The target was a DUF6291 domain-containing protein.

Target sequence: MPEIKEKHPSWFKLKIERRQLIKQLPPETAVNVLLACWEYLETCEIPDTLQLLEKIAFSAFFPDMEEAWQRYEQRVNAKRNKSVDIDR

Starting nanobody (VHH) binder, numbered sequentially along the chain: QVQLVESGGGMVQPGGSLRLSCAASGFTFSDYRMSWVRRAPGKGPEWVSYINSNGSIELYADSVKGRFTISRDNAKNTLYLQMNSLKPEDTALYYCARAPPGRPTYDYWGQGTQVTVSS

This is the structural model for those sequences.
Amino acid sequence: MPEIKEKHPSWFKLKIERRQLIKQLPPETAVNVLLACWEYLETCEIPDTLQLLEKIAFSAFFPDMEEAWQRYEQRVNAKRNKSVDIDR
Amino acid sequence: QVQLVESGGGMVQPGGSLRLSCAASGFTFSDYRMSWVRRAPGKGPEWVSYINSNGSIELYADSVKGRFTISRDNAKNTLYLQMNSLKPEDTALYYCARAPPGRPTYDYWGQGTQVTVSS
Repeated sequence: MPEIKEKHPSWFKLKIERRQLIKQLPPETAVNVLLACWEYLETCEIPDTLQLLEKIAFSAFFPDMEEAWQRYEQRVNAKRNKSVDIDR
Repeated sequence: QVQLVESGGGMVQPGGSLRLSCAASGFTFSDYRMSWVRRAPGKGPEWVSYINSNGSIELYADSVKGRFTISRDNAKNTLYLQMNSLKPEDTALYYCARAPPGRPTYDYWGQGTQVTVSS
């Protein structure tokens, strides 16, 4: 049985300084990059099918994905620390 | 016992080159995605570069693209960062960090190796 757990962020910030990058990409490339961002958010994996231009563009969003994961992990750890504090 | 030991830092002039190494032990290095992260004086951590477990995907921060090259040698359990055309703004303490399989957040860092770029 697959264990479905909500163990990932549900969103990331699409910062305004990314607008010029998106505008310069072919539309299909931009979509593939955004889909790769959401796949990374969900699975922690970068698709191995990304082409060179897509990988370059994805690199600009990689810190944003890492930030989303860090915020998620901090929230989960705060819940654990609250439970431990009760036991203290 | 997991260890990550960075080395290869030093003082260089602008335009110079350095090669950083990160020796890994105590875990199956080839299963882990790796990153270089740096911390400049008075600043928080800044992601520099990423490499997946088999080395087929390499990512770079915009500030280092074209100048830095990440690589790994899974047979030697070693991660590398070749840094060319160094600038004063590259001055920082450089850490290698591992990300465990199935999790994106880094669970272990080394002590770091200092890179200082100044004239």

All structures and binding effects described here were predicted by computation rather than measured in the laboratory.

## Variant 1: Pro104→Trp

With Pro104→Trp installed in CDR3, the nanobody was predicted to be an inferior binder. Pro104 had rested against target Tyr40, Cys44 and Trp69, whereas the variant could not be placed reliably on the target. The indole ring was probably too bulky for the space among these residues. The starting design remained the parent sequence.

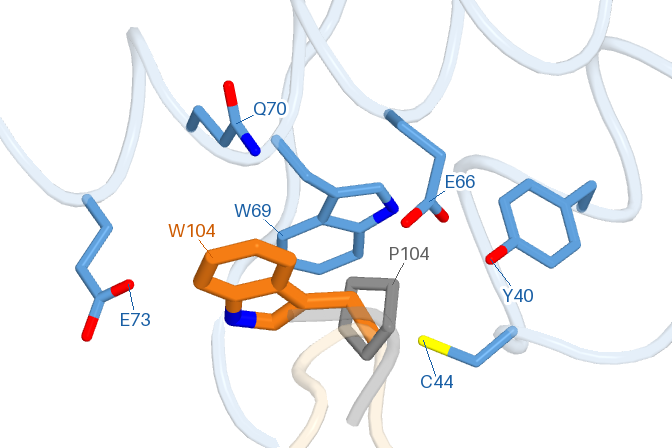
Pro104→Trp beside target Tyr40, Cys44 and Trp69, with the old side chain in gray, the new one in orange and target residues in blue. In every panel, a dashed line is a polar contact in that particular model; the text counts only contacts that most of the models share.

## Variant 2: Leu59→Asp

The next substitution was Leu59→Asp in CDR2. Relative to the parent sequence, predicted affinity was greatly lowered. Leu59 had lain on a hydrophobic patch formed by target Ile46, Phe58 and Phe62, and no dependable binding mode emerged with aspartate. A short, charged side chain would be expected to lose this packing and to resist burial away from water.

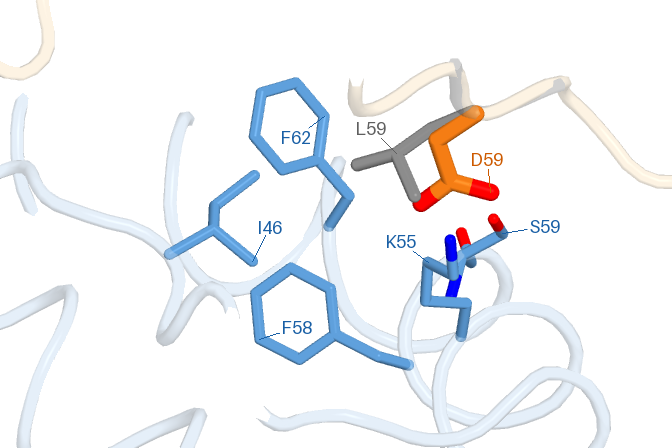
Leu59→Asp superimposed on the parent pose, near target Ile46, Phe58 and Phe62.

## Variant 3: Arg33→Met

Arg33→Met within CDR1 disfavored predicted binding. Arg33 had formed a hydrogen bond to the backbone of target Cys44, and the methionine variant had no well-defined position on the target. Methionine is also long and flexible, but its side chain cannot donate that bond, which may explain the decline.

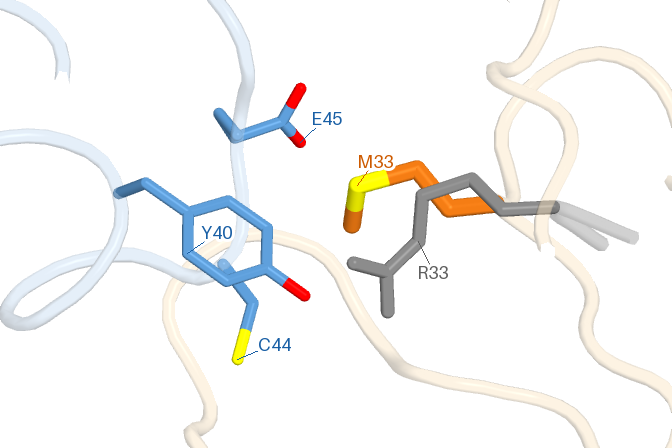
Arg33→Met near target Tyr40, Cys44 and Glu45.

## Variant 4: Ala99→Tyr

The Ala99→Tyr variant was predicted to engage the target more strongly than the parent sequence did. Ala99, in CDR3, had made no consistent contact, whereas tyrosine lay against target Glu66 and formed a hydrogen bond to it. The ring apparently spanned a gap and presented its hydroxyl to the acidic residue. Binder Trp109 also gained a contact with target Ser83. This variant became the parent sequence.

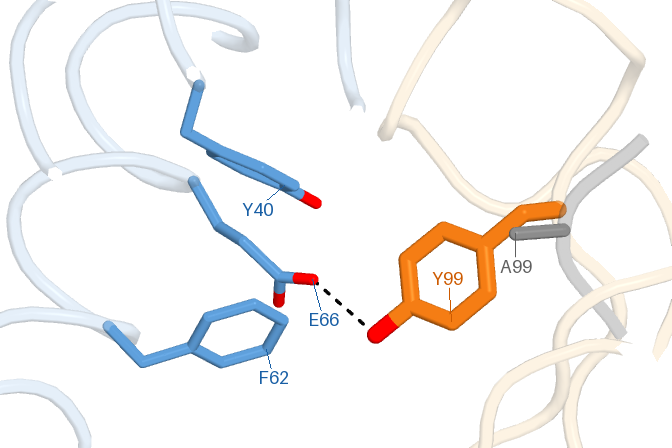
Ala99→Tyr near target Tyr40, Phe62 and Glu66.

## Variant 5: Leu59→Asp

When Leu59→Asp was repeated in the Tyr99 background, predicted binding suffered severely. The packing of leucine against target Ile46, Phe58 and Phe62 again gave way to an uncertain complex. The added bond in CDR3 evidently could not compensate for a charge at the hydrophobic patch.

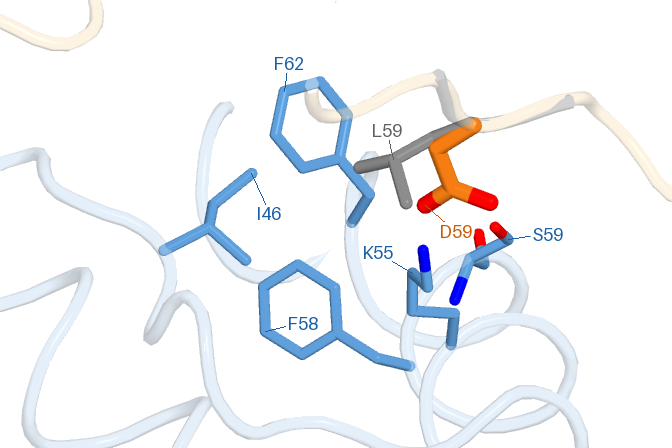
Leu59→Asp overlaid on the pose of the Tyr99 parent, with target Ile46, Phe58 and Phe62.

## Variant 6: Ile57→Val, Gly102→Met, Thr105→Ile

With Ile57→Val in CDR2 and Gly102→Met and Thr105→Ile in CDR3, the nanobody was predicted to be a superior binder. Val57 kept the contact with target Ile46 and also met Asp48. Met102, like the glycine, only grazed target Cys44 and Trp69. Ile105 gave up the hydrogen bond from threonine to target Glu73, but still lay against that residue and reached Trp69 as well.

Elsewhere, binder Pro45 lost contact with target Ile86, and binder Trp109 with target Ser83 and Ile86. The gain could not be assigned to any single substitution, and all three were carried forward.

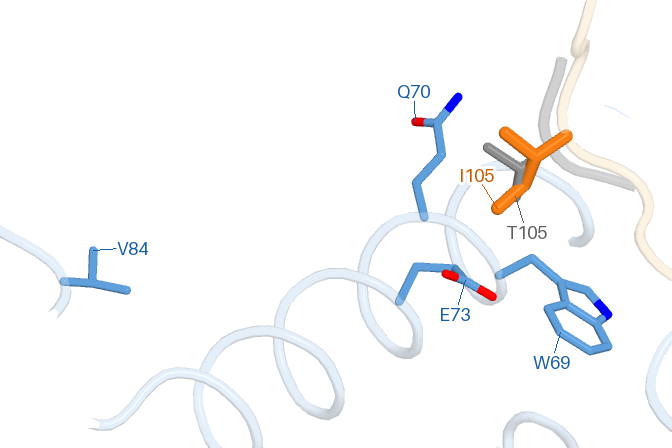
Thr105→Ile near target Trp69, Gln70 and Glu73.

## Variant 7: Pro104→Ala

Pro104→Ala raised the computed affinity relative to the parent sequence. Alanine retained the contacts with target Tyr40 and Trp69 but not that with Cys44. Its neighbors in the binder gained packing, Arg103 against target Trp69 and Ile105 against target Gln70. Removing the proline ring may have let CDR3 settle more closely, and a preference for a small residue would also fit the result with tryptophan. Ala104 was carried forward.

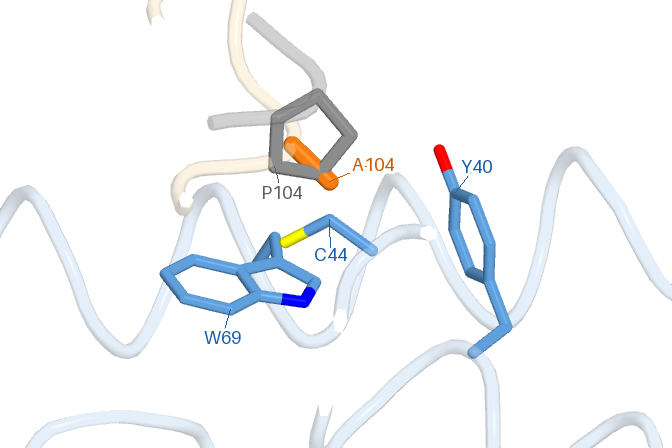
Pro104→Ala beside target Tyr40, Cys44 and Trp69.

## Variant 8: Tyr99→His

Tyr99→His within CDR3 disfavored modelled binding. Histidine made only marginal contact with target Glu66, probably being too short to reproduce the hydrogen bond and packing of tyrosine. Binder Ile105 also lost target Gln70. New contacts from binder Tyr95 to target Ile86, and from binder Trp109 to target Val84 and Ile86, did not offset these losses. Tyr99 was retained.

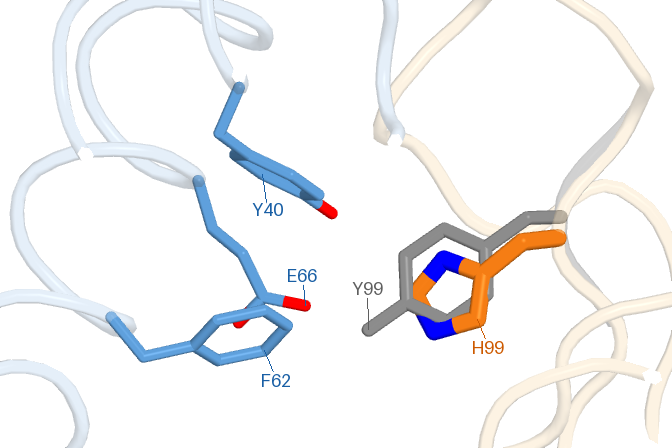
Tyr99→His near target Tyr40, Phe62 and Glu66.

## Variant 9: Tyr50→Thr, Tyr99→Asn, Arg103→His

The variant combining Tyr50→Thr in CDR2 with Tyr99→Asn and Arg103→His in CDR3 was predicted to engage the target far less strongly than the parent sequence did. Thr50 kept target Phe62 but lost Ile46, and Asn99 scarcely reached target Glu66. Arg103 had lain against target Trp69 and formed a salt bridge with Glu73, whereas histidine contacted only Glu73, through packing and a hydrogen bond.

The binder also shifted. Its Arg33 gained contacts with target Tyr40 and Ile46, while Ala104 left target Tyr40 and Tyr106 lost its hydrogen bond to target Glu66. Shortening three interface side chains probably loosened the fit, although their effects could not be separated.

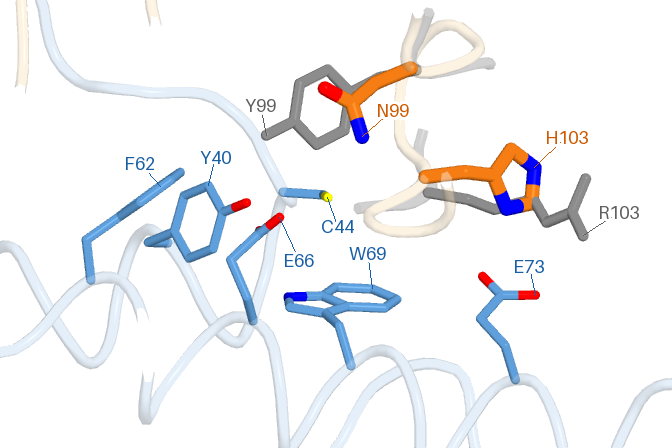
Arg103→His and Tyr99→Asn with target Glu66, Trp69 and Glu73.

## Variant 10: Ile105→Thr

Under the reversion Ile105→Thr, predicted binding was essentially unaffected. Threonine lay against target Trp69, Gln70 and Glu73 just as isoleucine had, suggesting that either β-branched residue sufficed in this background. The parent sequence kept Ile105.

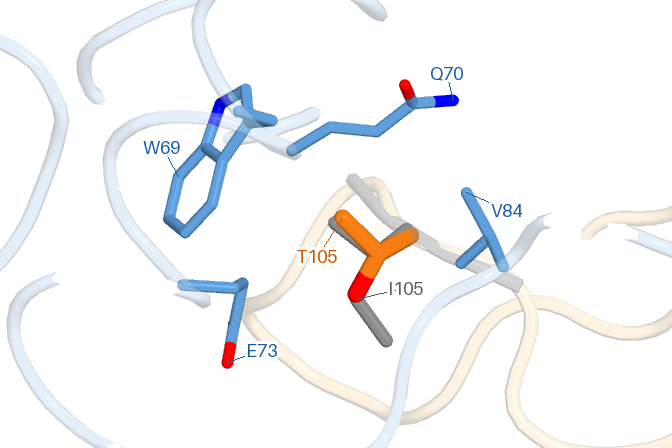
Ile105→Thr near target Trp69, Gln70 and Glu73.

## Variant 11: Tyr99→Gly, Arg103→Gly, Tyr108→Ile

With Tyr99→Gly, Arg103→Gly and Tyr108→Ile installed in CDR3, the nanobody was predicted to be a far inferior binder, and no reliable complex was obtained. The glycines removed the side chains that had engaged target Glu66, Trp69 and Glu73, and may also have made the loop more mobile. Tyr108 had made no regular target contact, although an effect on loop shape could not be excluded.

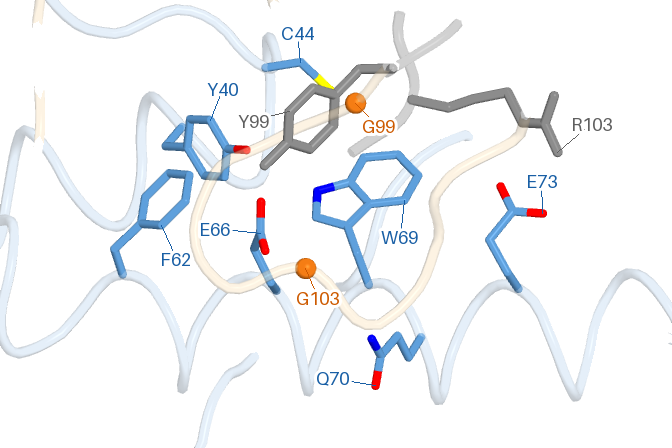
Arg103→Gly and Tyr99→Gly superimposed on the parent pose, with target Glu66, Trp69 and Glu73.

## Variant 12: Arg33→Gln, Val57→Leu, Ala104→Ser

Arg33→Gln, Val57→Leu and Ala104→Ser altered all three CDRs. Relative to the parent sequence, computed affinity was sharply lowered, and the placement of the binder became uncertain. Glutamine may have been too short to reach the backbone of target Cys44, and serine put a polar hydroxyl where alanine had met target Tyr40 and Trp69. Leucine added bulk at a position that had touched target Ile46 and Asp48. Any of these could have contributed.

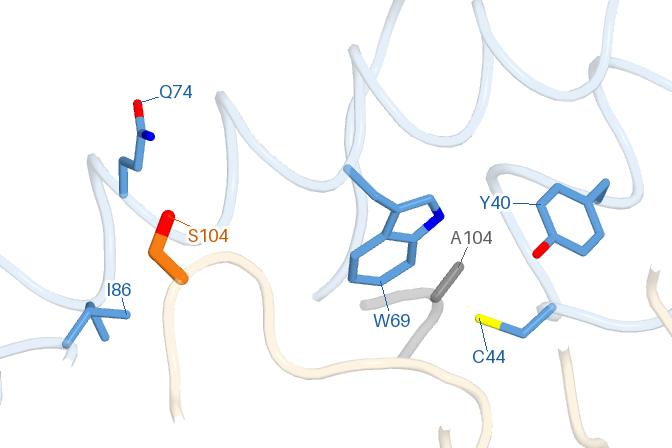
Ala104→Ser overlaid on the parent pose, near target Tyr40, Cys44 and Trp69.

## Variant 13: Val57→Gln

Val57→Gln within CDR2 had a roughly neutral influence on predicted binding. Glutamine preserved the contact with target Ile46 and exchanged packing against Asp48 for a hydrogen bond to the backbone of Pro47. The gain and loss apparently balanced, and Val57 was retained.

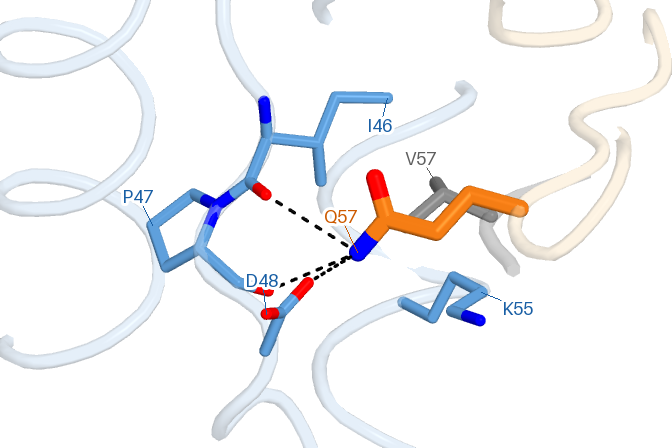
Val57→Gln beside target Ile46, Pro47 and Asp48.

## Variant 14: Tyr50→Leu, Met102→His, Ile105→Arg

The variant carrying Tyr50→Leu, Met102→His and Ile105→Arg was predicted to engage the target much less strongly than the parent sequence did. Leu50 kept target Phe62 but lost Ile46, as Thr50 had, and His102 stayed at the fringe of target Cys44 and Trp69. Arg105 touched only target Gln70, losing Trp69 and Glu73 despite a charge complementary to the latter.

Binder Leu59 also lost target Phe62, while binder Arg33 gained contacts with target Tyr40 and Cys44. Poorer packing by both CDR2 and CDR3 was a plausible cause, but no substitution was isolated.

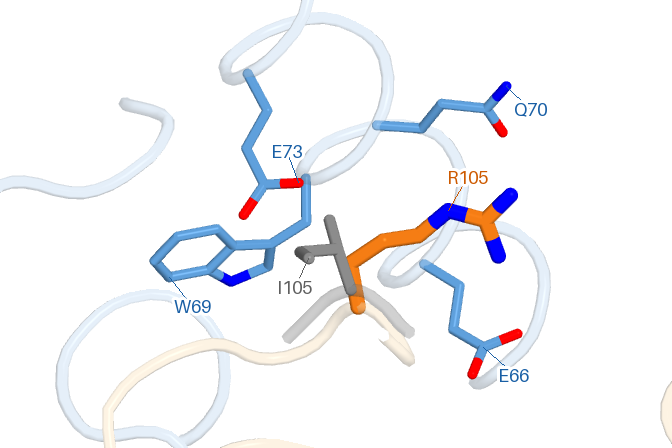
Ile105→Arg near target Trp69, Gln70 and Glu73.

## Variant 15: Ser56→His

In the case of Ser56→His in CDR2, modelled binding was about the same. Both residues merely brushed target Asp48, so the position probably lay too near the edge of the interface for the exchange to matter. Ser56 was retained.

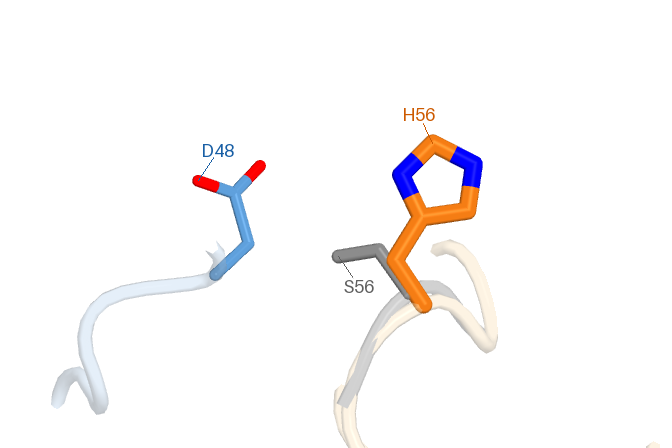
Ser56→His beside target Asp48.

## Variant 16: Leu59→Met

With Leu59→Met installed, the nanobody was predicted to be an inferior binder. In the parent sequence, Leu59 contacted target Ile46, Lys55, Phe58 and Phe62. Methionine kept the others but met Ser59 in place of Phe62. Hydrophobicity alone therefore seemed insufficient, and the branched shape of leucine probably fitted the patch better.

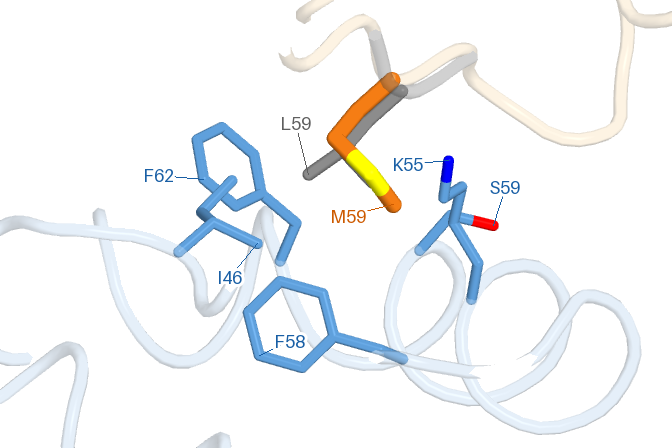
Leu59→Met among target Ile46, Lys55, Phe58, Ser59 and Phe62.

## Variant 17: Tyr99→Arg

Tyr99→Arg greatly lowered the predicted affinity relative to the parent sequence. Arginine formed a salt bridge with target Glu66, but the packing supplied by tyrosine disappeared and the binder moved. Binder Arg103, Ala104 and Ile105 lost target Trp69, Tyr40 and Gln70, respectively. Binder Arg39, Met102 and Arg103 gained packing against target Arg88, Thr43 and Glu73, in that order. The charge pairing apparently came at the expense of the wider fit of CDR3.

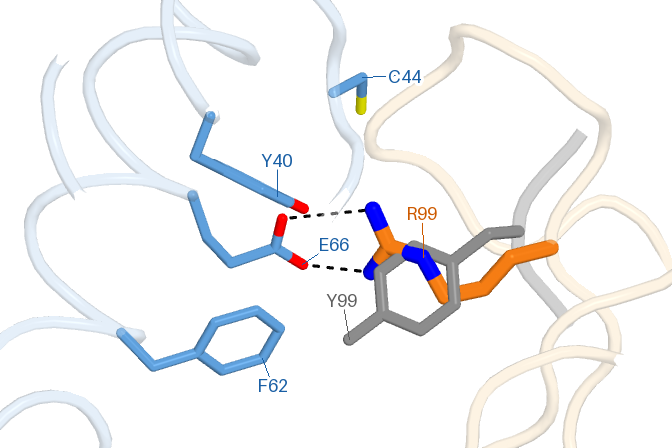
Tyr99→Arg near target Tyr40, Phe62 and Glu66.

## Variant 18: Arg33→Tyr, Leu59→Phe, Arg103→Lys

Together, Arg33→Tyr, Leu59→Phe and Arg103→Lys within the binding loops strongly disfavored predicted binding, leaving no trustworthy model of the complex. Tyrosine may have forfeited the bond to the backbone of target Cys44, and phenylalanine may have crowded the patch around target Phe58 and Phe62. Lysine kept a charge suited to target Glu73 but lacked the flat guanidinium group that could lie against Trp69. The individual contributions remained unresolved.

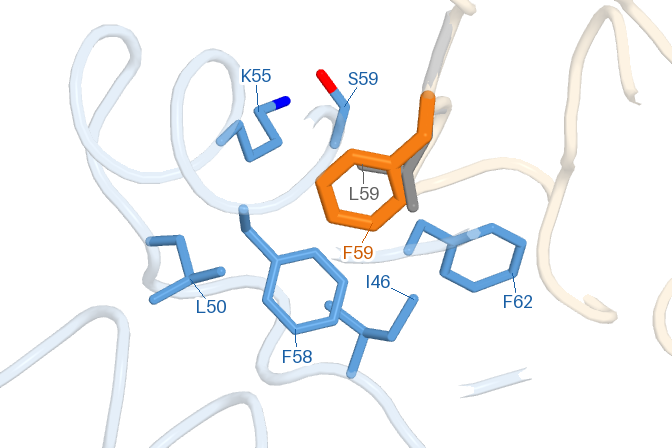
Leu59→Phe superimposed on the parent pose, with target Ile46, Lys55, Phe58 and Phe62.

## Final design

Variant 7 was the best design overall, with a confidently modelled interface and far better predicted binding than the starting nanobody. It carried Ile57→Val, Ala99→Tyr, Gly102→Met, Pro104→Ala and Thr105→Ile.

Final sequence: QVQLVESGGGMVQPGGSLRLSCAASGFTFSDYRMSWVRRAPGKGPEWVSYINSNGSVELYADSVKGRFTISRDNAKNTLYLQMNSLKPEDTALYYCARYPPMRAIYDYWGQGTQVTVSS

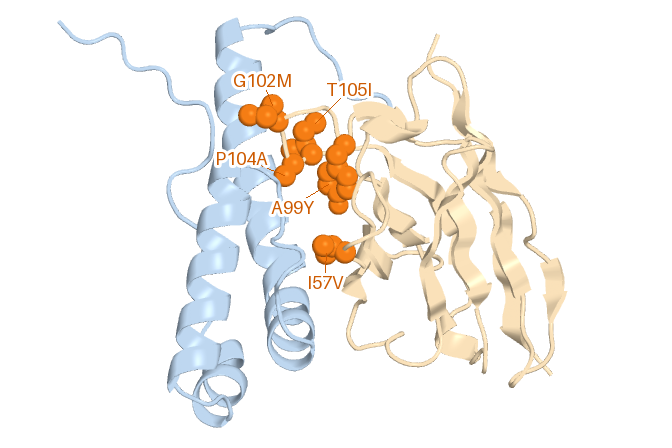
The final complex, with the target in pale blue, the binder in pale orange and side chains that differ from the start as orange spheres.

## Features favored by the predictions

At the hydrophobic patch of target Ile46, Phe58 and Phe62, the predictions favored leucine at binder position 59, where methionine was worse and aspartate far worse. Binder Tyr50 spanned Ile46 and Phe62, although it was replaced only alongside other substitutions. Two framework residues that were never varied also took part: Trp47 lay against target Phe62 and Pro63, and Lys65 bonded to the backbone of target Ile56. In CDR1, the predictions favored Arg33, a hydrogen-bond donor to the backbone of target Cys44.

In CDR3, they favored tyrosine at position 99, which joined binder Tyr106 in bonding to target Glu66, and a small alanine at position 104 against target Tyr40 and Trp69. Arg103 combined packing against target Trp69 with a salt bridge to Glu73, but was never tested alone. Binder position 105 accepted isoleucine or threonine, position 57 valine or glutamine, and position 56 serine or histidine. The predictions argued against a negative charge at 59, loss of the donor at 33, a bulky ring at 104, and replacement of Tyr99 by either a shorter residue or arginine.